The target is an HTH marR-type domain-containing protein from Levilactobacillus.

Target sequence: MGMEFAFKNGIRGFSQRLHEVIDQLDDTDLGLLQVLLDIAVNPDQEITFKAIGEQLAVTPKELDHILMRLEHFGLITWQADPVQVAK

Starting nanobody, numbered sequentially along the chain: QVQLQESGGGLVQPGGSLRLSCAASGSLGLILSMGWYRQAPGKQREQVATIELGVDTDYADSVKGRFTISRDNAKNTVYLQMNSLKPEDTAVYYCNAEILRGSGRRYNSWGQGTQVTVSS

Here is the predicted structure of the unmutated complex.
Amino acid sequence: MGMEFAFKNGIRGFSQRLHEVIDQLDDTDLGLLQVLLDIAVNPDQEITFKAIGEQLAVTPKELDHILMRLEHFGLITWQADPVQVAK
Amino acid sequence: QVQLQESGGGLVQPGGSLRLSCAASGSLGLILSMGWYRQAPGKQREQVATIELGVDTDYADSVKGRFTISRDNAKNTVYLQMNSLKPEDTAVYYCNAEILRGSGRRYNSWGQGTQVTVSS
């Protein structure tokens, strides 16, 4: 399953929000954020749930939960890529 | 644990240039910032330049306009381009990374230091 994501209000807005919620993030949250930052510096890289899940050693359900947490905290927006799912 | 590998130090004439590199390897958590500090003999270690989350830069007043910190988009490597070097820039330059772990825990990792000497 592919996905699209963006840092809410760009990287500077993300930085400001990160400092506001920093105490509420666990190691798994931070691991995903580091992966997303690494992807952001290489925009030609294909993004799939499988690849991210393997890198973080989490299931697709766990990955979905972490993504929803990060979105709830106002750090990112994301959605599954319907074209990747249909294939 | 994050490990930092520094390179690029050396001897250079006044007015010359050097480029320092610092590559971060290892992992766990988020690299909040990377940067360069320096320590001259008999002085306290001072901040030279930092970059937060790869974008937000800060410089010591003494190096503004002469030094540039940047990040390699393909990896966790930062550079310090040092132009118009002066004898007072002579110091051991240390790379630093601030790592964020869960529940707001922060750690600093330091490189071994690289000597920069500006002398006729």

All structures and binding effects described here are computed predictions, and none is measured experimentally.

## Step 1: positions 31 and 102

Under p.Ile31Thr + p.Gly102Met, the binder's predicted affinity moves sharply downward. In the starting design, binder Ile31 (CDR1) and Gly102 (CDR3) hydrogen-bond through their backbones to target Gln34 and Asp27, respectively. The variant cannot be placed reliably on the target. A close backbone approach may leave little room for methionine, although the effects of the two mutations cannot be separated. The starting sequence remains the working design.

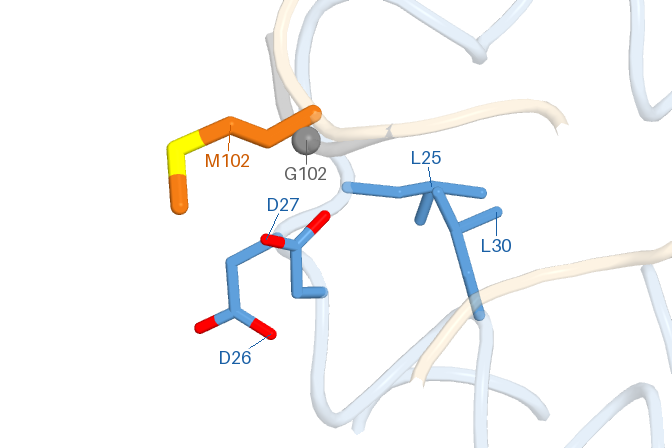
Binder mutation p.Gly102Met near target Leu25, Asp26, Asp27 and Leu30, with the old residue gray, the new orange and the target blue. Each close-up shows one of several predicted models, with close polar atoms joined by dashes; the text counts only contacts that most of the models share.

## Step 2: positions 103 and 104

In the model, p.Ser103Met + p.Gly104Ser appears detrimental to binding. In CDR3, binder residue 103 keeps its backbone-to-backbone hydrogen bond with target Leu25. Binder Gly104 only grazes target Ile22 and Asp23, whereas serine rests against that aspartate and bonds to its backbone. These added contacts do not explain the decline, and the pair is dropped.

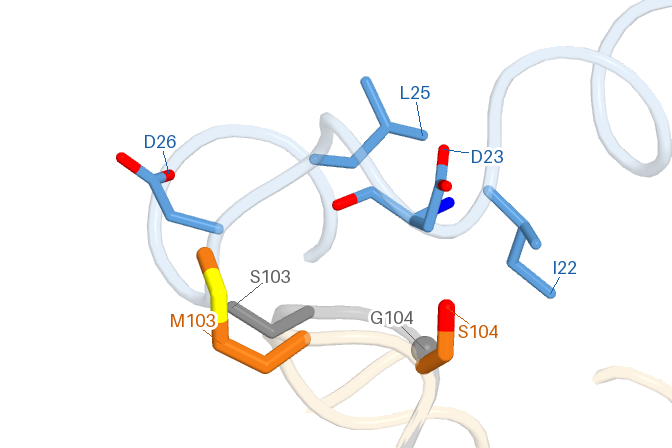
Binder mutations p.Ser103Met + p.Gly104Ser beside target Ile22, Asp23, Leu25 and Asp26.

## Step 3: positions 32, 52, 56 and 104

If p.Leu32Phe + p.Glu52Ser + p.Asp56Gln + p.Gly104Ser is applied, binding is predicted to fall steeply. Two CDR2 carboxylates disappear: binder Glu52, which hydrogen-bonds to target His19, and binder Asp56, which forms a salt bridge with target Arg12. Binder Leu32 and Gly104 make only marginal contact beforehand. With no credible complex to inspect, the cause stays open, and the working design stands.

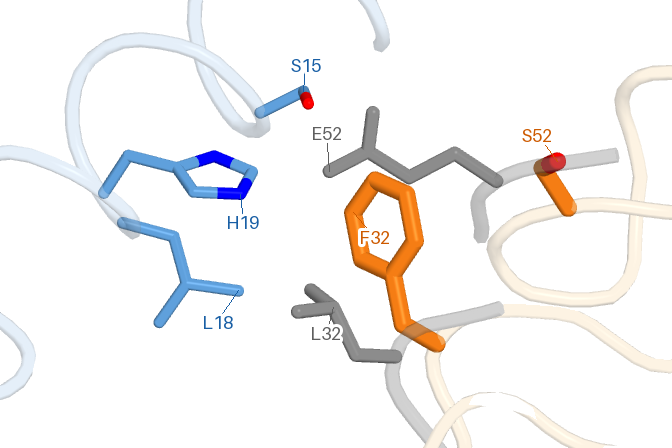
Binder mutations p.Leu32Phe + p.Glu52Ser near target Ser15, Leu18 and His19.

## Step 4: positions 33 and 99

If p.Ser33Thr + p.Ile99Val is made, binding is expected to be comparable to that of the working design. Neither binder position, in CDR1 and CDR3 respectively, touches the target consistently before or after, which fits a neutral result for such conservative exchanges. They are not adopted.

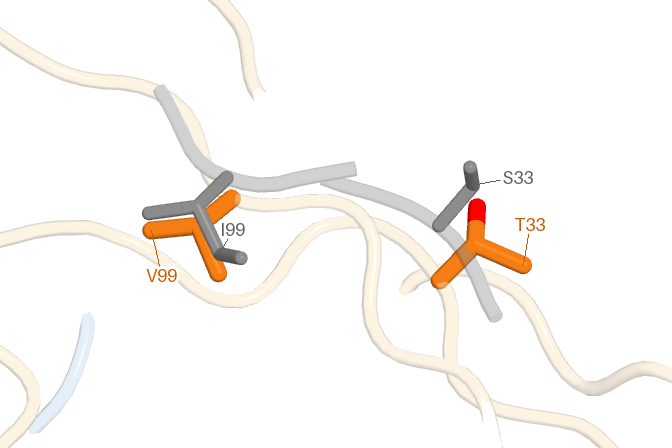
Binder mutations p.Ser33Thr + p.Ile99Val, with no target residue close enough to draw.

## Step 5: positions 29, 56, 58 and 103

Our model suggests that p.Gly29Val + p.Asp56Tyr + p.Asp58Asn + p.Ser103Gly enhances recognition of the target. At binder position 56, the salt bridge gives way to a tyrosine that lies against target Ile11 and Arg12 and hydrogen-bonds to the arginine's backbone. An aromatic ring plausibly suits the aliphatic surface of these helix residues. Binder Val29 only skims the target, Asn58 makes no stable contact, and Gly103 preserves the backbone bond to target Leu25. No single contribution is isolated, and all four mutations enter the working design.

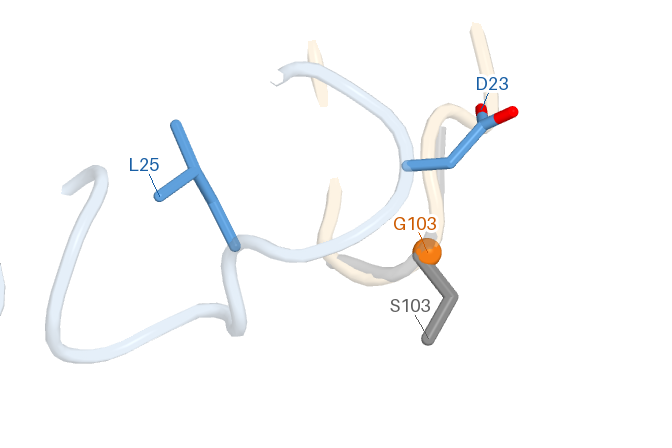
Binder mutation p.Ser103Gly beside target Asp23 and Leu25.

## Step 6: positions 56 and 102

The p.Tyr56Ser + p.Gly102Ile variant is predicted to be a much weaker binder than the working design. Serine lacks the ring that covers target Ile11 and Arg12, while isoleucine adds branched bulk where the binder backbone meets target Asp27. Either could account for the absence of a dependable binding geometry. Both are discarded.

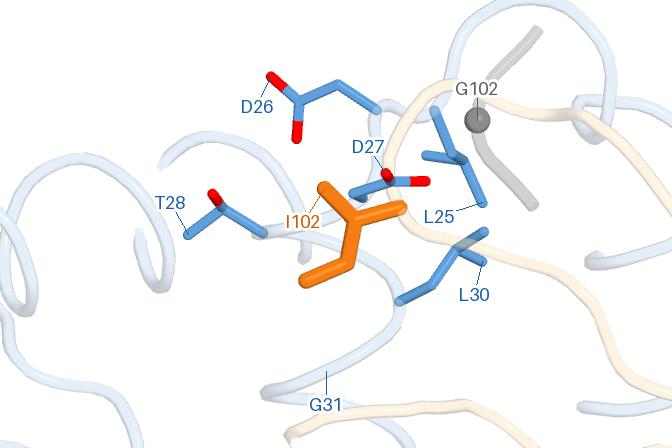
Binder mutation p.Gly102Ile, laid onto the earlier design's pose, near target Leu25, Asp27 and Leu30.

## Step 7: positions 30, 101, 104 and 106

Under p.Leu30His + p.Arg101Lys + p.Gly104Arg + p.Arg106Leu, computed affinity drops greatly. Binder Leu30 in CDR1 ordinarily nestles among target Leu18, Leu30, Leu33 and Gln34, a largely nonpolar patch that may disfavor histidine. Binder Arg101 pairs with target Asp27, a salt bridge that lysine might not reproduce despite its charge. Binder Gly104 and Arg106 are peripheral. The variant has no well-defined placement against which to test these ideas, and is set aside.

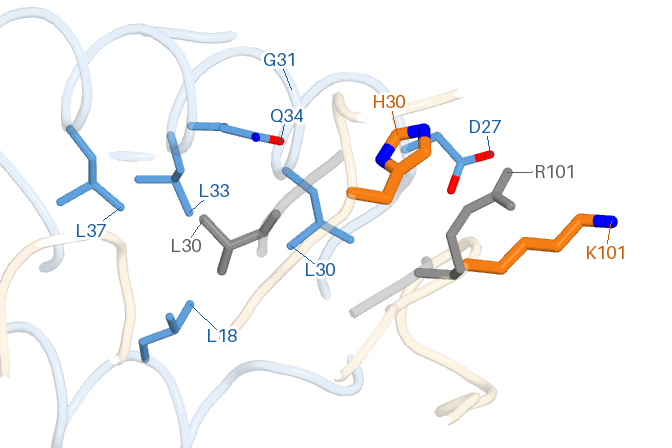
Binder mutations p.Leu30His + p.Arg101Lys among target Leu18, Asp27, Leu30, Leu33 and Gln34.

## Step 8: positions 30 and 56

The pair p.Leu30Gly + p.Tyr56His appears highly detrimental to modelled binding. Glycine removes the side chain that fills the target's leucine patch, and histidine offers target Ile11 and Arg12 a smaller, more polar ring. Lost hydrophobic burial is a reasonable inference, but no trustworthy complex emerges to support it. The working design is unchanged.

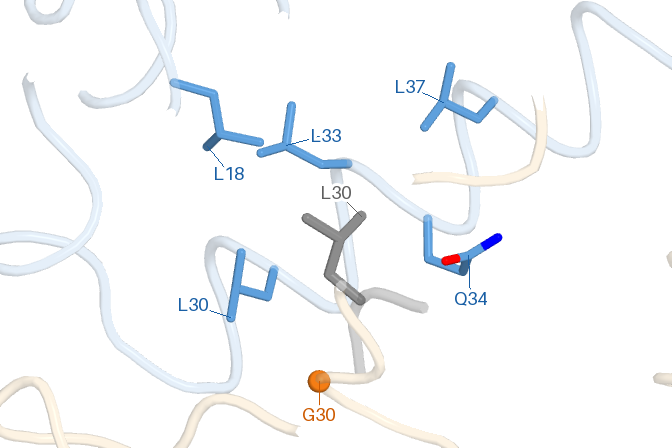
Binder mutation p.Leu30Gly facing target Leu18, Leu30, Leu33, Gln34 and Leu37.

## Step 9: positions 30, 52, 102 and 104

If p.Leu30Ser + p.Glu52Thr + p.Gly102His + p.Gly104Lys is applied, binding is expected to go down markedly. Binder Glu52 by now only brushes target Ser15, and binder Gly104 remains at the margin. The likelier causes are therefore a small polar residue facing the target's leucines and a bulky ring beside target Asp27. The variant's own contacts are unresolved, and it is not retained.

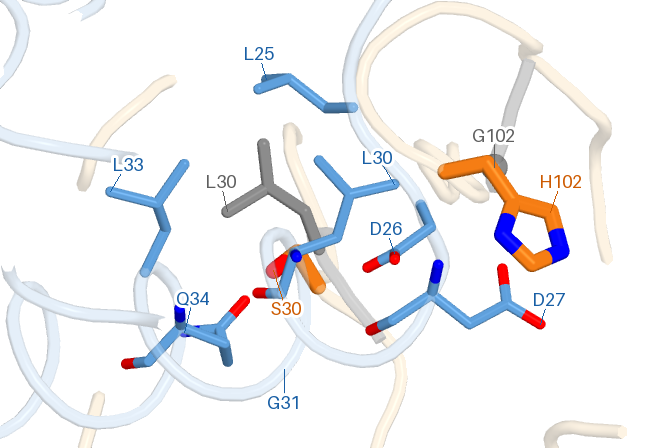
Binder mutations p.Leu30Ser + p.Gly102His, laid onto the earlier design's pose, near target Asp27, Leu30, Leu33 and Gln34.

## Step 10: positions 52 and 56

If p.Glu52Asp + p.Tyr56Asp is made, binding is predicted to be poorer. The shorter binder Asp52 loses the faint contact with target Ser15. Binder Asp56 recovers its salt bridge with target Arg12, at the cost of tyrosine's packing and hydrogen bond, and binder Leu28 gains contact with target Leu56. The decline suggests that covering this helix matters more than pairing with its charge, though the mutation at 52 may contribute. Neither mutation is kept.

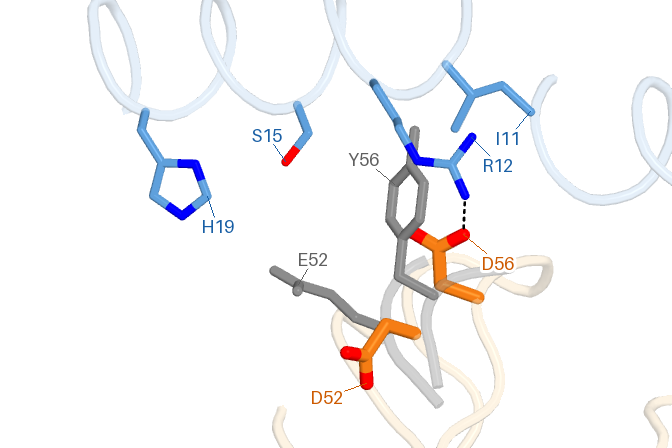
Binder mutations p.Glu52Asp + p.Tyr56Asp beside target Ile11, Arg12, Ser15 and His19.

## Step 11: positions 33 and 99

Our model suggests that p.Ser33Ala + p.Ile99Val improves recognition of the target. Neither binder position has a lasting target contact before or after, so contacts do not explain the gain. An indirect effect on loop shape is possible. The neutral step 4 also contains p.Ile99Val, but its different background prevents crediting alanine alone. Both mutations join the working design.

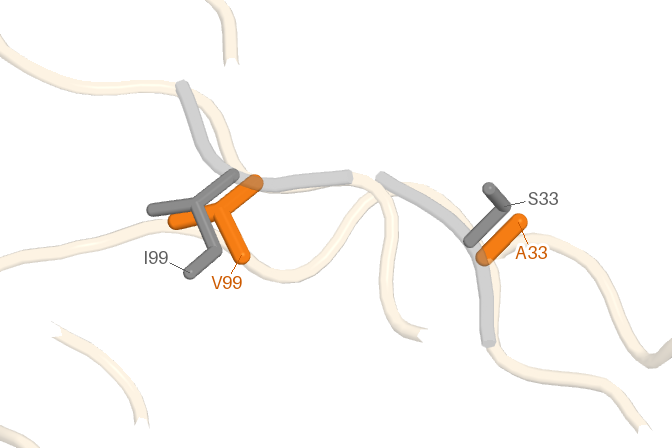
Binder mutations p.Ser33Ala + p.Ile99Val, with no target residue near enough to show.

## Step 12: positions 28, 31, 52 and 100

The p.Leu28Ser + p.Ile31Asn + p.Glu52Asn + p.Leu100Phe variant is computed to bind far more weakly than the working design. Beforehand, binder Leu28 leans on target Asp27, binder Ile31 bonds to target Gln34, and binder Leu100 fits against target Leu18, Ile22 and Leu30. Phenylalanine may overfill that site, while CDR1 loses nonpolar surface. No convincing arrangement is found to distinguish these explanations, and the set is rejected.

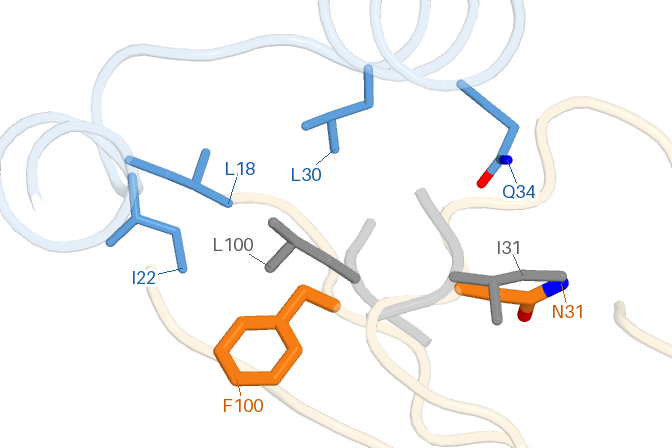
Binder mutations p.Ile31Asn + p.Leu100Phe, laid onto the earlier design's pose, near target Leu18, Ile22, Leu30 and Gln34.

## Step 13: positions 100 and 104

Under p.Leu100Ile + p.Gly104Thr, predicted affinity moves far downward. Binder Ile100 still meets target Ile22 and Leu30 but no longer reaches target Leu18, and binder Thr104 settles against target Ile22. Binder Gly103 loses its backbone bond to target Leu25, and binder Leu53 loses target Leu37. Two new β-branched residues may distort CDR3, since branching near the backbone restricts its conformations. Neither is carried forward.

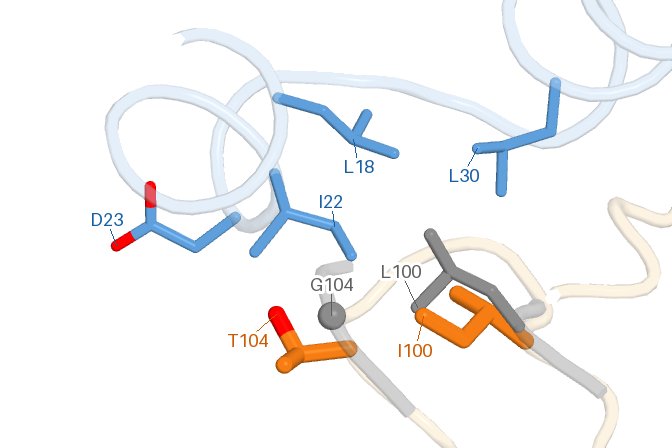
Binder mutations p.Leu100Ile + p.Gly104Thr beside target Leu18, Ile22, Asp23 and Leu30.

## Step 14: positions 53, 55, 56 and 103

The combination p.Leu53Ile + p.Val55Ile + p.Tyr56Arg + p.Gly103Ser appears severely detrimental to predicted binding. Binder Ile53 and Ser103 keep their predecessors' contacts, but binder Ile55 loses target Val41, and framework Asn73 of the binder parts from target Asp38. Binder Arg56 retains none of tyrosine's contacts, perhaps because target Arg12 repels it. CDR2 thus seems to lose much of its grip, and the working design stays as it is.

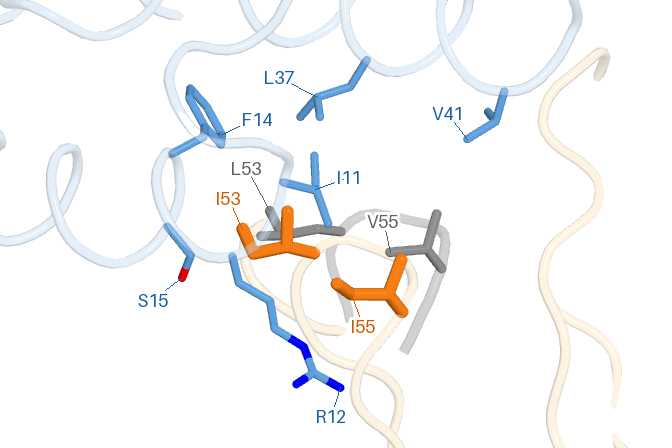
Binder mutations p.Leu53Ile + p.Val55Ile near target Ile11, Phe14, Ser15, Leu37 and Val41.

## Step 15: positions 32 and 53

If p.Leu32Ser + p.Leu53Val is applied, modelled binding falls substantially. Binder Leu53 spans target Ile11, Phe14, Ser15 and Leu37, whereas valine reaches only the first. Because isoleucine keeps these contacts in step 14, valine's shortness seems more relevant to their loss than its branching. Binder residue 32 also gives up a slight contact with target Leu18, and binder Leu28, Asn73 and Leu100 lose packing against target Asp27, Asp38 and Leu30, respectively. Either mutation could drive this wider loosening, and both are dropped.

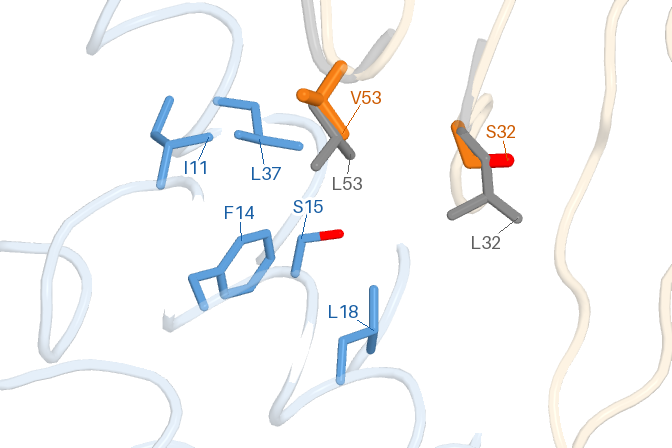
Binder mutations p.Leu32Ser + p.Leu53Val near target Ile11, Phe14, Ser15, Leu18 and Leu37.

## Step 16: positions 28 and 102

If p.Leu28Phe + p.Gly102Ser is made, binding is expected to be much poorer. Binder Phe28 adds target Thr28 to the existing contact with target Asp27. Binder Ser102 presses against target Asp26 and Asp27 and hydrogen-bonds to the latter, but binder Arg101 loses its salt bridge there. Even a small side chain at 102 may disturb this arrangement, consistent with the larger ones tried earlier, although none is tested alone. The pair is not adopted.

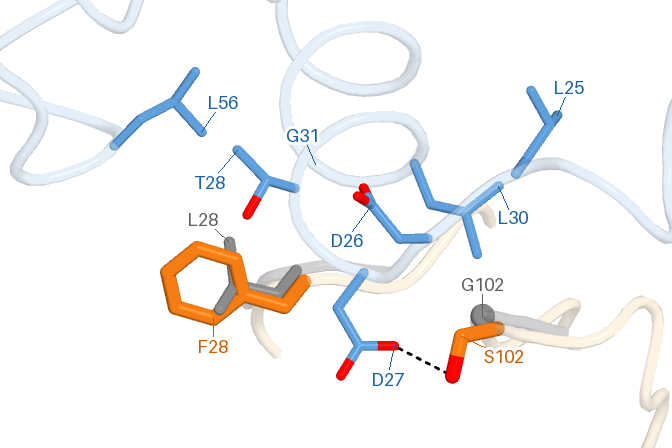
Binder mutations p.Leu28Phe + p.Gly102Ser around target Asp26, Asp27, Thr28 and Leu56.

## Step 17: positions 28 and 31

Our model suggests that p.Leu28His + p.Ile31Tyr enhances recognition of the target. Where leucine meets only target Asp27, binder His28 also contacts target Thr28 and Leu56 and hydrogen-bonds to the latter's backbone. A ring able both to pack and to bond may suit this partly polar surface. Binder Tyr31 keeps the backbone bond to target Gln34 and now lies against that residue too. Binder Leu53 and Asn73 relinquish target Ser15 and Val41, respectively, apparently a tolerable cost. Both mutations are kept.

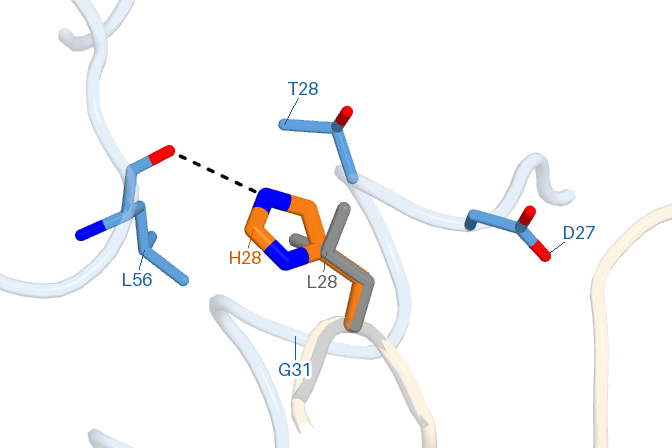
Binder mutation p.Leu28His beside target Asp27, Thr28, Gly31 and Leu56.

## The final design and what the predictions favor

The best design overall carries p.Leu28His + p.Gly29Val + p.Ile31Tyr + p.Ser33Ala + p.Asp56Tyr + p.Asp58Asn + p.Ile99Val + p.Ser103Gly. It is predicted to bind far better than the starting nanobody, with a confidently modelled interface.

Final sequence: QVQLQESGGGLVQPGGSLRLSCAASGSHVLYLAMGWYRQAPGKQREQVATIELGVYTNYADSVKGRFTISRDNAKNTVYLQMNSLKPEDTAVYYCNAEVLRGGGRRYNSWGQGTQVTVSS

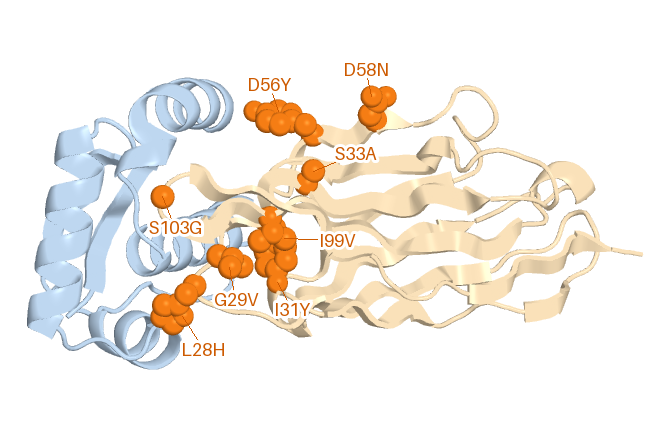
The final complex, with the target pale blue, the binder pale orange and side chains that differ from the start as orange spheres.

Because mutations always come in groups, preferences at single positions are inferences. The predictions favor an aliphatic core against the target's helices: binder Leu30 on target Leu30, Leu33 and Gln34; binder Leu100 on target Leu18, Ile22 and Leu30; and binder Leu53 and Val55 across target Ile11, Leu37 and Val41. Around this core, they favor aromatic residues that combine packing with hydrogen bonds, namely binder His28, Tyr31 and Tyr56.

Charge pairing is favored between binder Arg101 and target Asp27, and the unmutated binder Arg71 pairs likewise with target Asp38. Binder Gly102 and Gly103 bring the CDR3 backbone to target Asp27 and Leu25, although other residues at 103 also make that bond. The predictions argue against adding side chains at binder positions 102 and 104, placing a charge at 56, or exchanging the leucines at 30, 53 and 100 for shorter, polar or differently shaped residues.